# A nanobody interface with a DUF4258 protein

The target is a bacterial DUF4258 domain-containing protein. Its binding site consists largely of strands, bordered by helices and loops.

Target sequence: MSKIGVHPRVARRHPEVTPEDVAAAMRGMISYRQRPTGEWLAVGLDGRGRLIELVYQYDEEDDFFFVFHGMTPPSGKTLRELGLER

Starting nanobody: QVQLQESGGGLVQAGGSLRLSCAASGRTIITNSVGWYRQAPGKEREFVATINPIGGTNYADSVKGRFTISRDNAKNTVYLQMNSLKPEDTAVYYCAANDPGDTFYRYDESSYTYWGQGTQVTVSS

Here is the predicted structure of the unmutated complex.
């Protein structure tokens, strides 16, 4: 099982999104892409059925996902970038 | 740049089991989502299961509890364990993988860029 680390700022900036919610949304990713700069942008469903916007890095060598941004609902910008908004 | 090869199909009696393999070559698929689709004669291709890079899975309602998708990144291979097989599971099964540089949406078959040639599964009564 791949490991997920969550930056403490996520819950600090968005108290409604706990590390457990982030982990659930990572496993429940609906849409994602890797940005040209190397980080990943995703939208996933958490255990409560909320759409969570996520930004993360993947460390292939350690098989480790580090999430440094998570918020709900996803921003309009995120939805446009993922092709989820008209 | 990624080639996918399915194997493990065959003829099995109803109630039986099969394990399909999807072996990738050309590049690793550890950062890819991999899905299984199936197509019965005269029907449109339908979603069966998908696994994302972190190991999160989704299944079609018709196979939940009977089929299990898994991945072995060391072998660059994804599996579909099919239990309690029914005649309606008879189809050609395809594995497919996205390109991580493209936007992926798990409900959109067109998100999958690379496709295998398929393996036949036939379930007799």
């Amino acid at each position: 099982m791949s490991k997920i680390g969550v930056h403490p700022r996520v819950a600090r900036r968005h108290p409604e999104v706990t590390p457990e919610d982030v982990a659930a949304a990572m496993r429940g990713m609906i849409s994602y892409r890797q940005r040209p700069t190397g980080e990943w942008l995703a939208v996933g469903l958490d255990g409560r059925g909320r759409l969570i916007e996520l930004v993360y890095q993947y460390d292939e060598e350690d098989d480790f996902f580090f999430v440094f941004h998570g918020m709900t609902p996803p921003s309009g910008k995120t939805l446009r970038e993922l092709g989820l908004e008209r | 740049q990624v080639q996918l090869q399915e194997s493990g199909g065959g003829l099995v009696q109803a109630g039986g089991s099969l394990r399909l393999s999807c072996a990738a070559s050309g590049r690793t698929i550890i950062t890819n989502s991999v899905g299984w689709y199936r197509q019965a004669p005269g029907k449109e291709r339908e979603f069966v299961a998908t696994i994302n890079p972190i190991g999160g899975t989704n299944y079609a309602d018709s196979v939940k509890g009977r089929f299990t998708i898994s991945r072995d990144n060391a072998k660059n291979t994804v599996y579909l364990q099919m239990n309690s097989l029914k005649p309606e599971d008879t189809a050609v099964y395809y594995c497919a993988a996205n390109d991580p540089g493209d936007t992926f949406y798990r409900y959109d078959e067109s998100s999958y860029t690379y496709w295998g040639q398929g393996t036949q599964v036939t379930v007799s009564s």

Numbering is sequential along each chain and follows no antibody scheme. All structures, and all verdicts on binding, come from computation rather than measurement. Each mutant is made from and compared with the incumbent, the best design so far, and its replacements carry forward only if it takes that place.

## The CDR loops and the target's strands

The first mutant combines Ile30Ser in CDR1 with Thr103Phe in CDR3. Binder Ile30 rests against target Tyr58 and Glu60, and Thr103 against target Leu82. The pair is predicted to be severely damaging. No reliable pose emerges, so contacts cannot explain the loss.

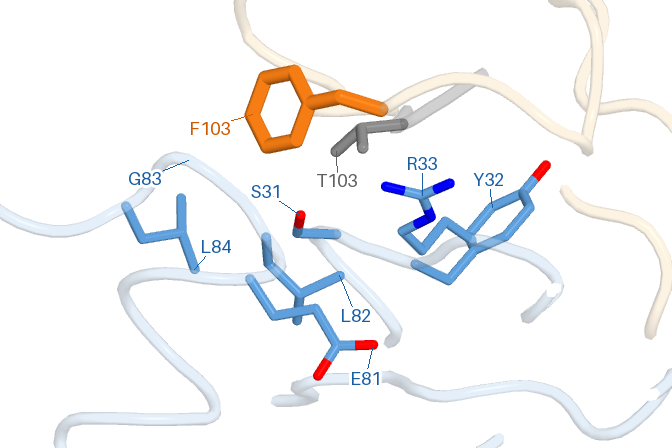
Thr103Phe near target Arg33, Glu81 and Leu82, with the old side chain gray, the new one orange and target residues blue. Only one of the repeated predictions is pictured each time, with dashes for its possible hydrogen bonds; a bond that most other predictions lack is treated as absent in the text.

Asn52Ile alters a CDR2 residue that hydrogen-bonds to the target's Arg27 backbone. Its companion, Phe104Ile, removes a CDR3 ring lying against target Tyr32, at a position whose backbone bonds to target Ser31 and Tyr32. This mutant is predicted to be damaging. Its placement is uncertain, but losing either the amide or the ring could be responsible.

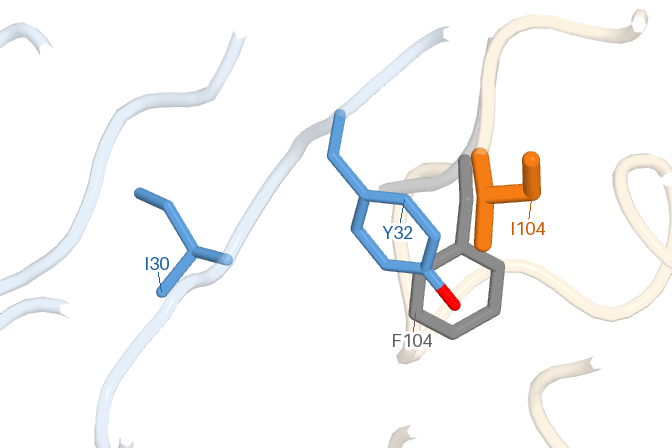
Phe104Ile beside target Ile30 and Tyr32.

Next come Ser33Tyr and Asp102Glu. Ser33 in CDR1 hydrogen-bonds to target Tyr32 through both backbone and side chain, while Asp102 in CDR3 only grazes target Tyr32 and Arg33. The predicted effect is very damaging. Without a dependable model, crowding at the serine's position is only a plausible cause.

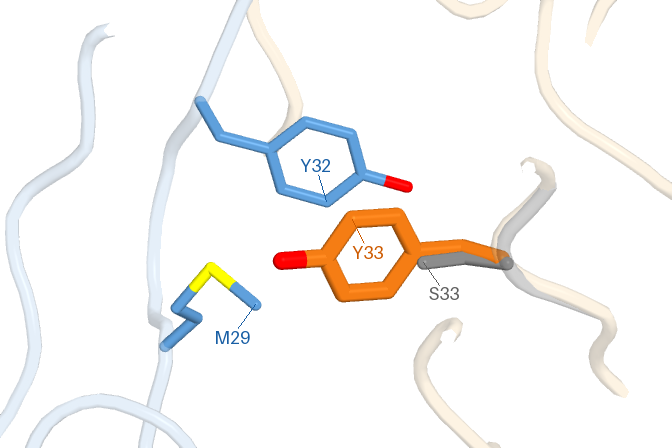
Ser33Tyr, superimposed on the incumbent's pose, near target Met29 and Tyr32.

Ile30Ser, at the contact with target Tyr58 and Glu60, now accompanies Arg106Leu. Arg106 in CDR3 lies against target Ile30 and pairs with its backbone. The combination is predicted to be advantageous and becomes the incumbent. Leu106 preserves those interactions, while Ser30 merely brushes target Glu60, leaving the gain unexplained. In hindsight, Thr103Phe is the likelier liability in the first mutant.

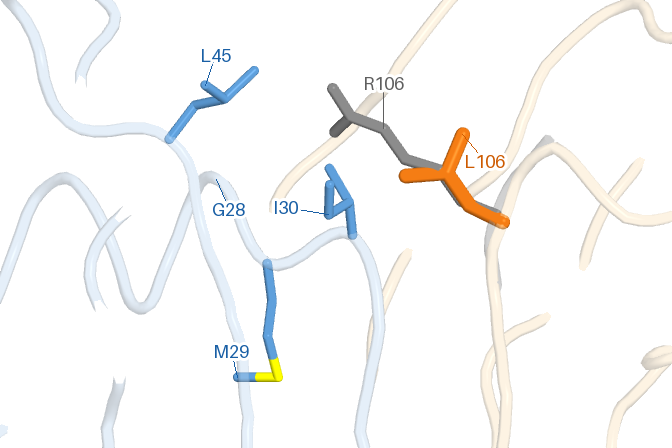
Arg106Leu near target Gly28, Met29 and Ile30.

Tyr105Asp and Leu106Met change CDR3 neighbors that both touch target Ile30, with Tyr105 also reaching target Leu84. Together they are predicted to be severely damaging, and no trustworthy pose results. A carboxylate may be costly beside these nonpolar side chains, although the methionine could contribute.

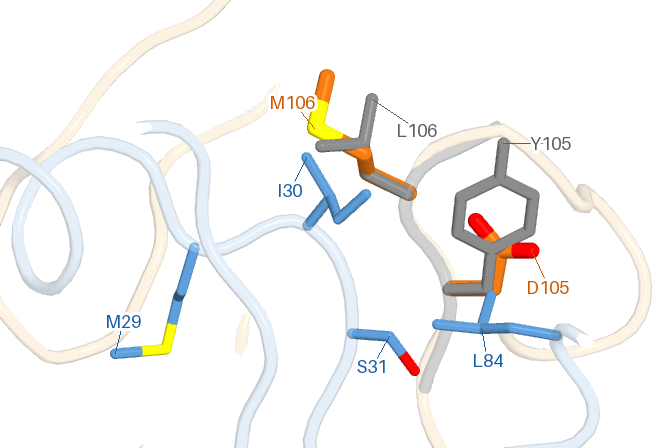
Tyr105Asp and Leu106Met near target Ile30, Ser31 and Leu84.

## The target's Glu60, Phe65 patch and strand edge

Ser30Thr modifies the light contact with target Glu60, and Asn58Asp changes a CDR2 residue with no persistent target partner. The mutant is predicted to be tolerated, with binding essentially unchanged, so the incumbent stays. Thr30 hydrogen-bonds to target Glu60, and Asp58 remains unengaged. An added hydrogen bond need not bring a net benefit, perhaps because water competes for it.

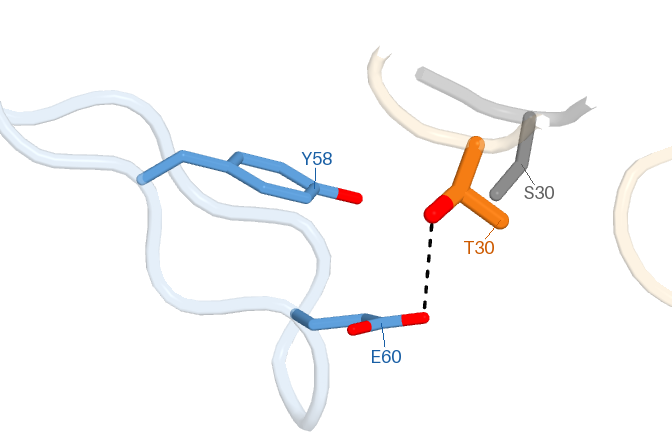
Ser30Thr beside target Tyr58 and Glu60.

Ile54Val shortens a CDR2 side chain nestled among target Ile4, Met26, Arg27 and Phe65, while Tyr105Asn removes the ring against target Ile30 and Leu84. Predicted to be highly advantageous, this pair is carried forward. Val54 contacts target Ile4, Met26, Met29 and Phe65 and forms a backbone bond with target Ser2. Asn105 only skims the surface, but binder Tyr107 now meets target Ile30, and Pro53 picks up contact with target Phe65. Smaller side chains may let the loops settle better, though neither replacement is tested alone.

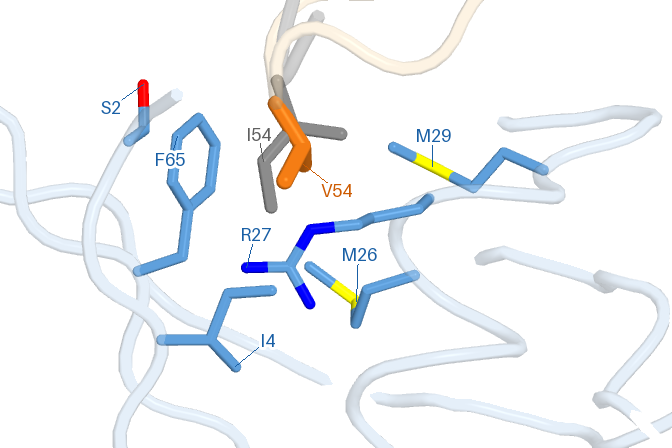
Ile54Val among target Ser2, Ile4, Met26, Met29 and Phe65.

Ser33Lys and Phe104Leu both affect residues that touch and hydrogen-bond to target Tyr32. The result is predicted to be very damaging, with no credible pose. A long, charged lysine probably fits poorly here, and leucine lacks a flat aromatic face.

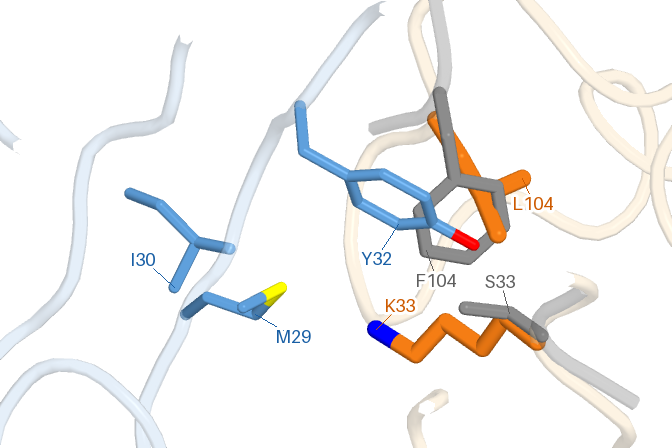
Phe104Leu and Ser33Lys around target Met29, Ile30 and Tyr32.

In CDR3, Gly101Ser is paired with the reversion Leu106Arg. The Gly101 backbone bonds to target Arg33, and Leu106 holds target Ile30 through packing and backbone pairing. This mutant is predicted to be advantageous and takes over as incumbent. Both positions keep their interactions, while Val54 loses touch with target Met29, so the contacts offer no clear explanation.

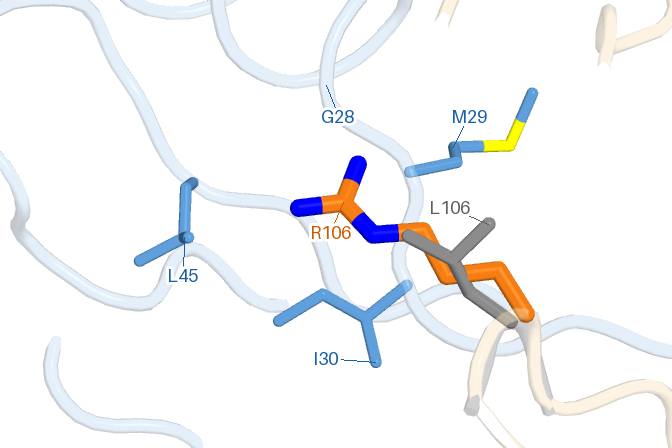
Leu106Arg near target Gly28, Met29 and Ile30.

Pro53Tyr and Val54Tyr enlarge adjacent CDR2 residues. Pro53 sits against target Tyr32 and Phe65, and Val54 against target Ile4, Met26, Arg27 and Phe65. The change is predicted to be severely damaging. Tyr53 adds contacts with target Met29, Trp40 and Tyr56, hydrogen-bonding to the last, while Tyr54 trades target Ile4 for Ser2. The broader contact may fail to repay crowding or the loss of proline's rigidity.

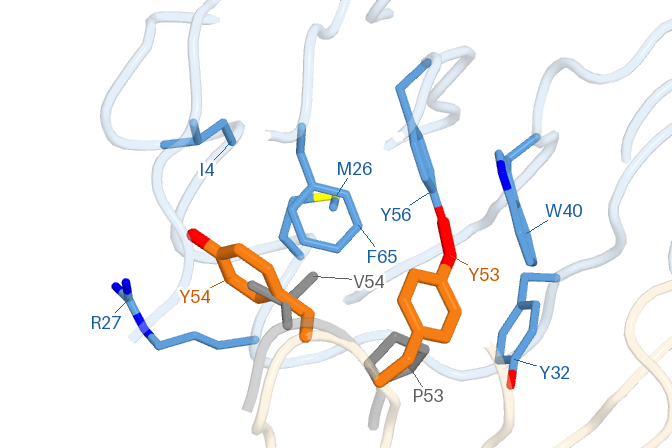
Val54Tyr and Pro53Tyr among target Met26, Tyr32, Trp40, Tyr56 and Phe65.

Val54Trp, in the same patch around target Phe65, comes with Phe104Ile, at the ring contact with target Tyr32. This combination is predicted to be very damaging and cannot be placed reliably. Excess bulk in CDR2 and lost aromatic packing in CDR3 are both possible causes.

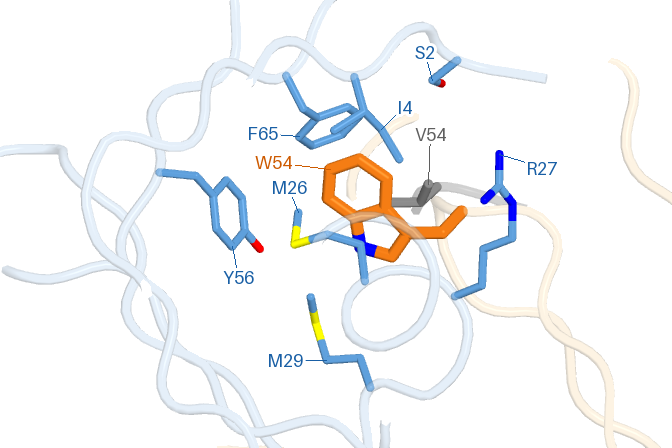
Val54Trp near target Ile4, Met26, Arg27 and Phe65.

Another mutant alters the same contacts with Val54Trp and Phe104Val. It too is predicted to be very damaging, again without a settled pose. Because both mutants add tryptophan and remove phenylalanine, they cannot separate the two effects.

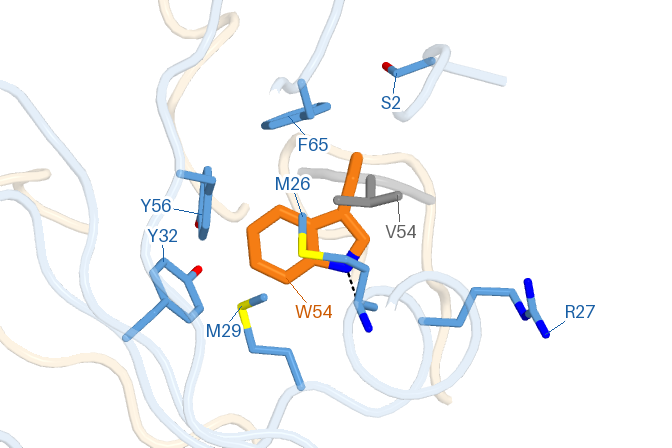
Val54Trp near target Met26, Met29, Tyr32 and Phe65.

## Around the target's Tyr32 and Trp40

Asn98Tyr and Pro100Gly lie in CDR3. Asn98 hydrogen-bonds to target Tyr32, while Pro100 rests on target Trp40 and pairs with the target's Gln34 backbone. The predicted effect is damaging. Tyr98 touches Tyr32 without the bond, and Gly100 disengages. Binder Thr103 gains a bond to target Arg33, but CDR1 loses the Thr28 bond to target Glu60 and the packing of Thr31 and Ser33 against target Trp40 and Tyr32, respectively. Added bulk or flexibility may unsettle the neighboring loop.

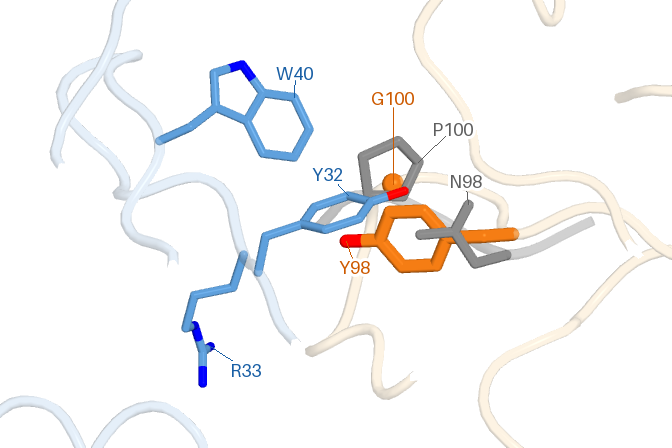
Asn98Tyr and Pro100Gly beside target Tyr32, Arg33 and Trp40.

Asp102Arg reverses a charge at the fringe of target Tyr32 and Arg33, and Phe104Trp enlarges the ring against Tyr32. The mutant is predicted to be advantageous and becomes the incumbent. Trp104 keeps the backbone bonds and spreads across target Ile30, Ser31 and Tyr32, while Arg102 stays peripheral. Binder Arg106 gains a bond to the target's Gly28 backbone, although Ser33 loses its packing against Tyr32. The broader ring is a plausible cause, but the charge change may also matter.

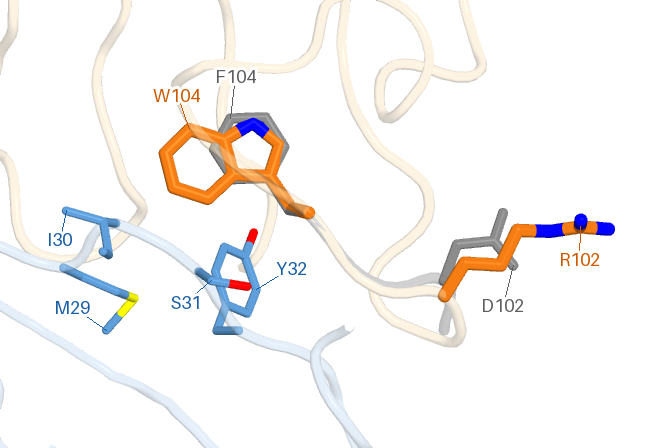
Phe104Trp and Asp102Arg with target Ile30, Ser31 and Tyr32.

Pro53Met changes the contact with target Tyr32 and Phe65, and Thr103Leu the one with target Leu82. Together they are predicted to be severely damaging. The nanobody shifts, taking Met53 to target Gly5 and Phe66, and Leu103 to target Gly38. Val54 leaves target Met26 and Arg27, and Pro100 loses its bond to target Gln34. The original arrangement may need a compact residue at one or both positions.

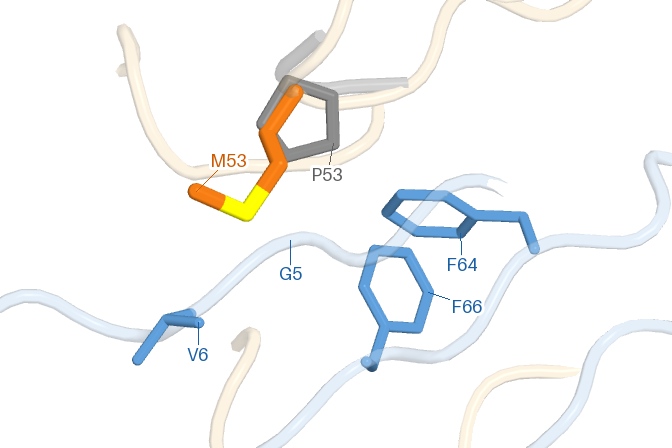
Pro53Met near target Gly5 and Phe66, with the earlier binder superimposed on the new pose.

Ser33Trp and Asn98Gln each replace a hydrogen-bond partner of target Tyr32. The pair is predicted to be very damaging. No reliable structure is available, but larger side chains would plausibly spoil the geometry of those bonds.

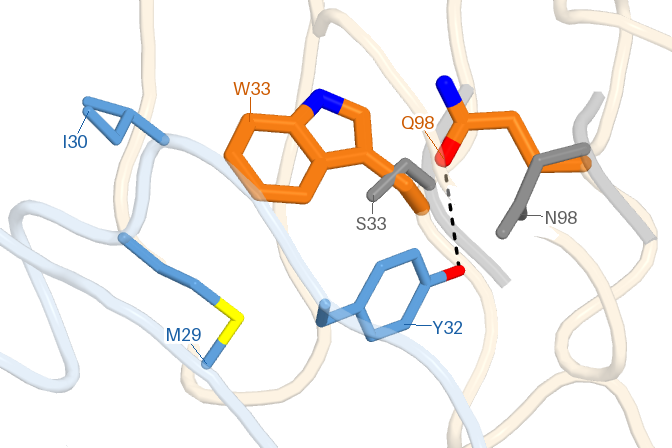
Ser33Trp and Asn98Gln around target Met29, Ile30 and Tyr32.

Val54Phe puts a ring into the patch around target Ile4 and Phe65, while Pro100Ile alters the residue engaging target Gln34 and Trp40. This mutant is predicted to be damaging. Ile100 keeps proline's contacts, whereas Phe54 leaves Ile4 and reaches target Met29 and Tyr56. Binder Asn52 and Trp104 also meet Met29, but Pro53 loses target Phe65, and Thr28 and Ser30 lose hydrogen bonds to target Glu60. The ring may displace nearby loops, though losing proline could also cost stability.

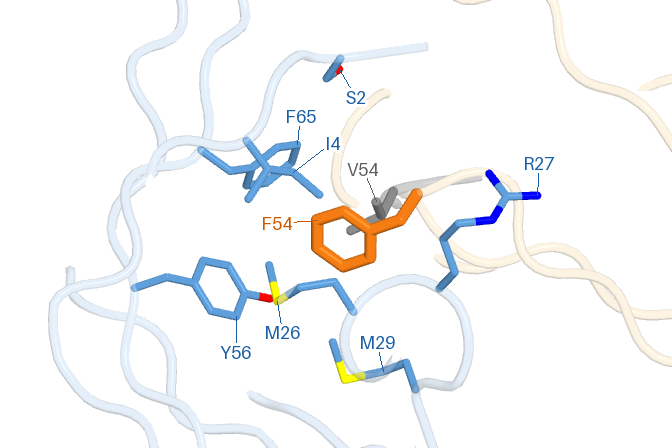
Val54Phe among target Ile4, Met26, Met29, Tyr56 and Phe65.

## The whole interface

The best design is the incumbent established by Asp102Arg and Phe104Trp. It also carries Ile30Ser, Ile54Val, Gly101Ser and Tyr105Asn, and is predicted to bind far better than the starting nanobody.

Final sequence: QVQLQESGGGLVQAGGSLRLSCAASGRTISTNSVGWYRQAPGKEREFVATINPVGGTNYADSVKGRFTISRDNAKNTVYLQMNSLKPEDTAVYYCAANDPSRTWNRYDESSYTYWGQGTQVTVSS

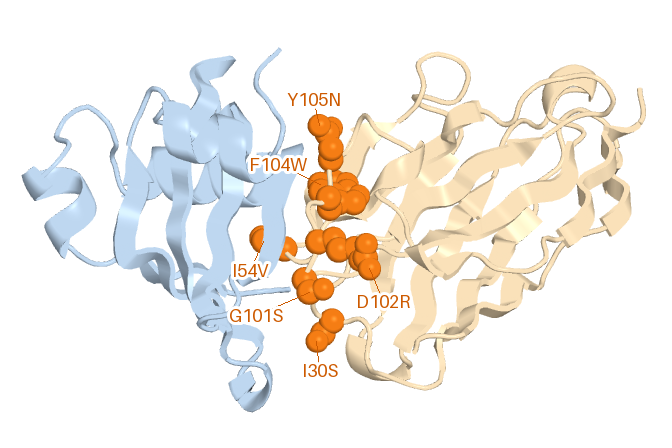
The final complex, with the target pale blue, the binder pale orange and side chains that differ from the start as orange spheres.

The predictions favor a binder that surrounds target Tyr32 and follows its strand with backbone hydrogen bonds from CDR3 positions 100, 101, 104 and 106. Around that tyrosine, they favor small polar Ser33 and Asn98 and an aromatic residue at 104, tryptophan in the best design. Compact Pro53 and Val54 suit the patch around target Phe65, Pro100 and Thr31 cover target Trp40, and Thr103 meets target Leu82. Arg106 and Tyr107 lie against target Ile30, the arginine also bonding to the target backbone at Gly28 and Met29. Small hydroxyl residues at binder positions 28 and 30 complement target Glu60.

The predictions disfavor bulky residues at binder positions 33, 53, 98 and 103, aromatic rings at 54, aliphatic side chains at 104, and possibly aspartate at 105 or the loss of Pro100. Since every mutant changes two residues, each of these preferences remains an inference.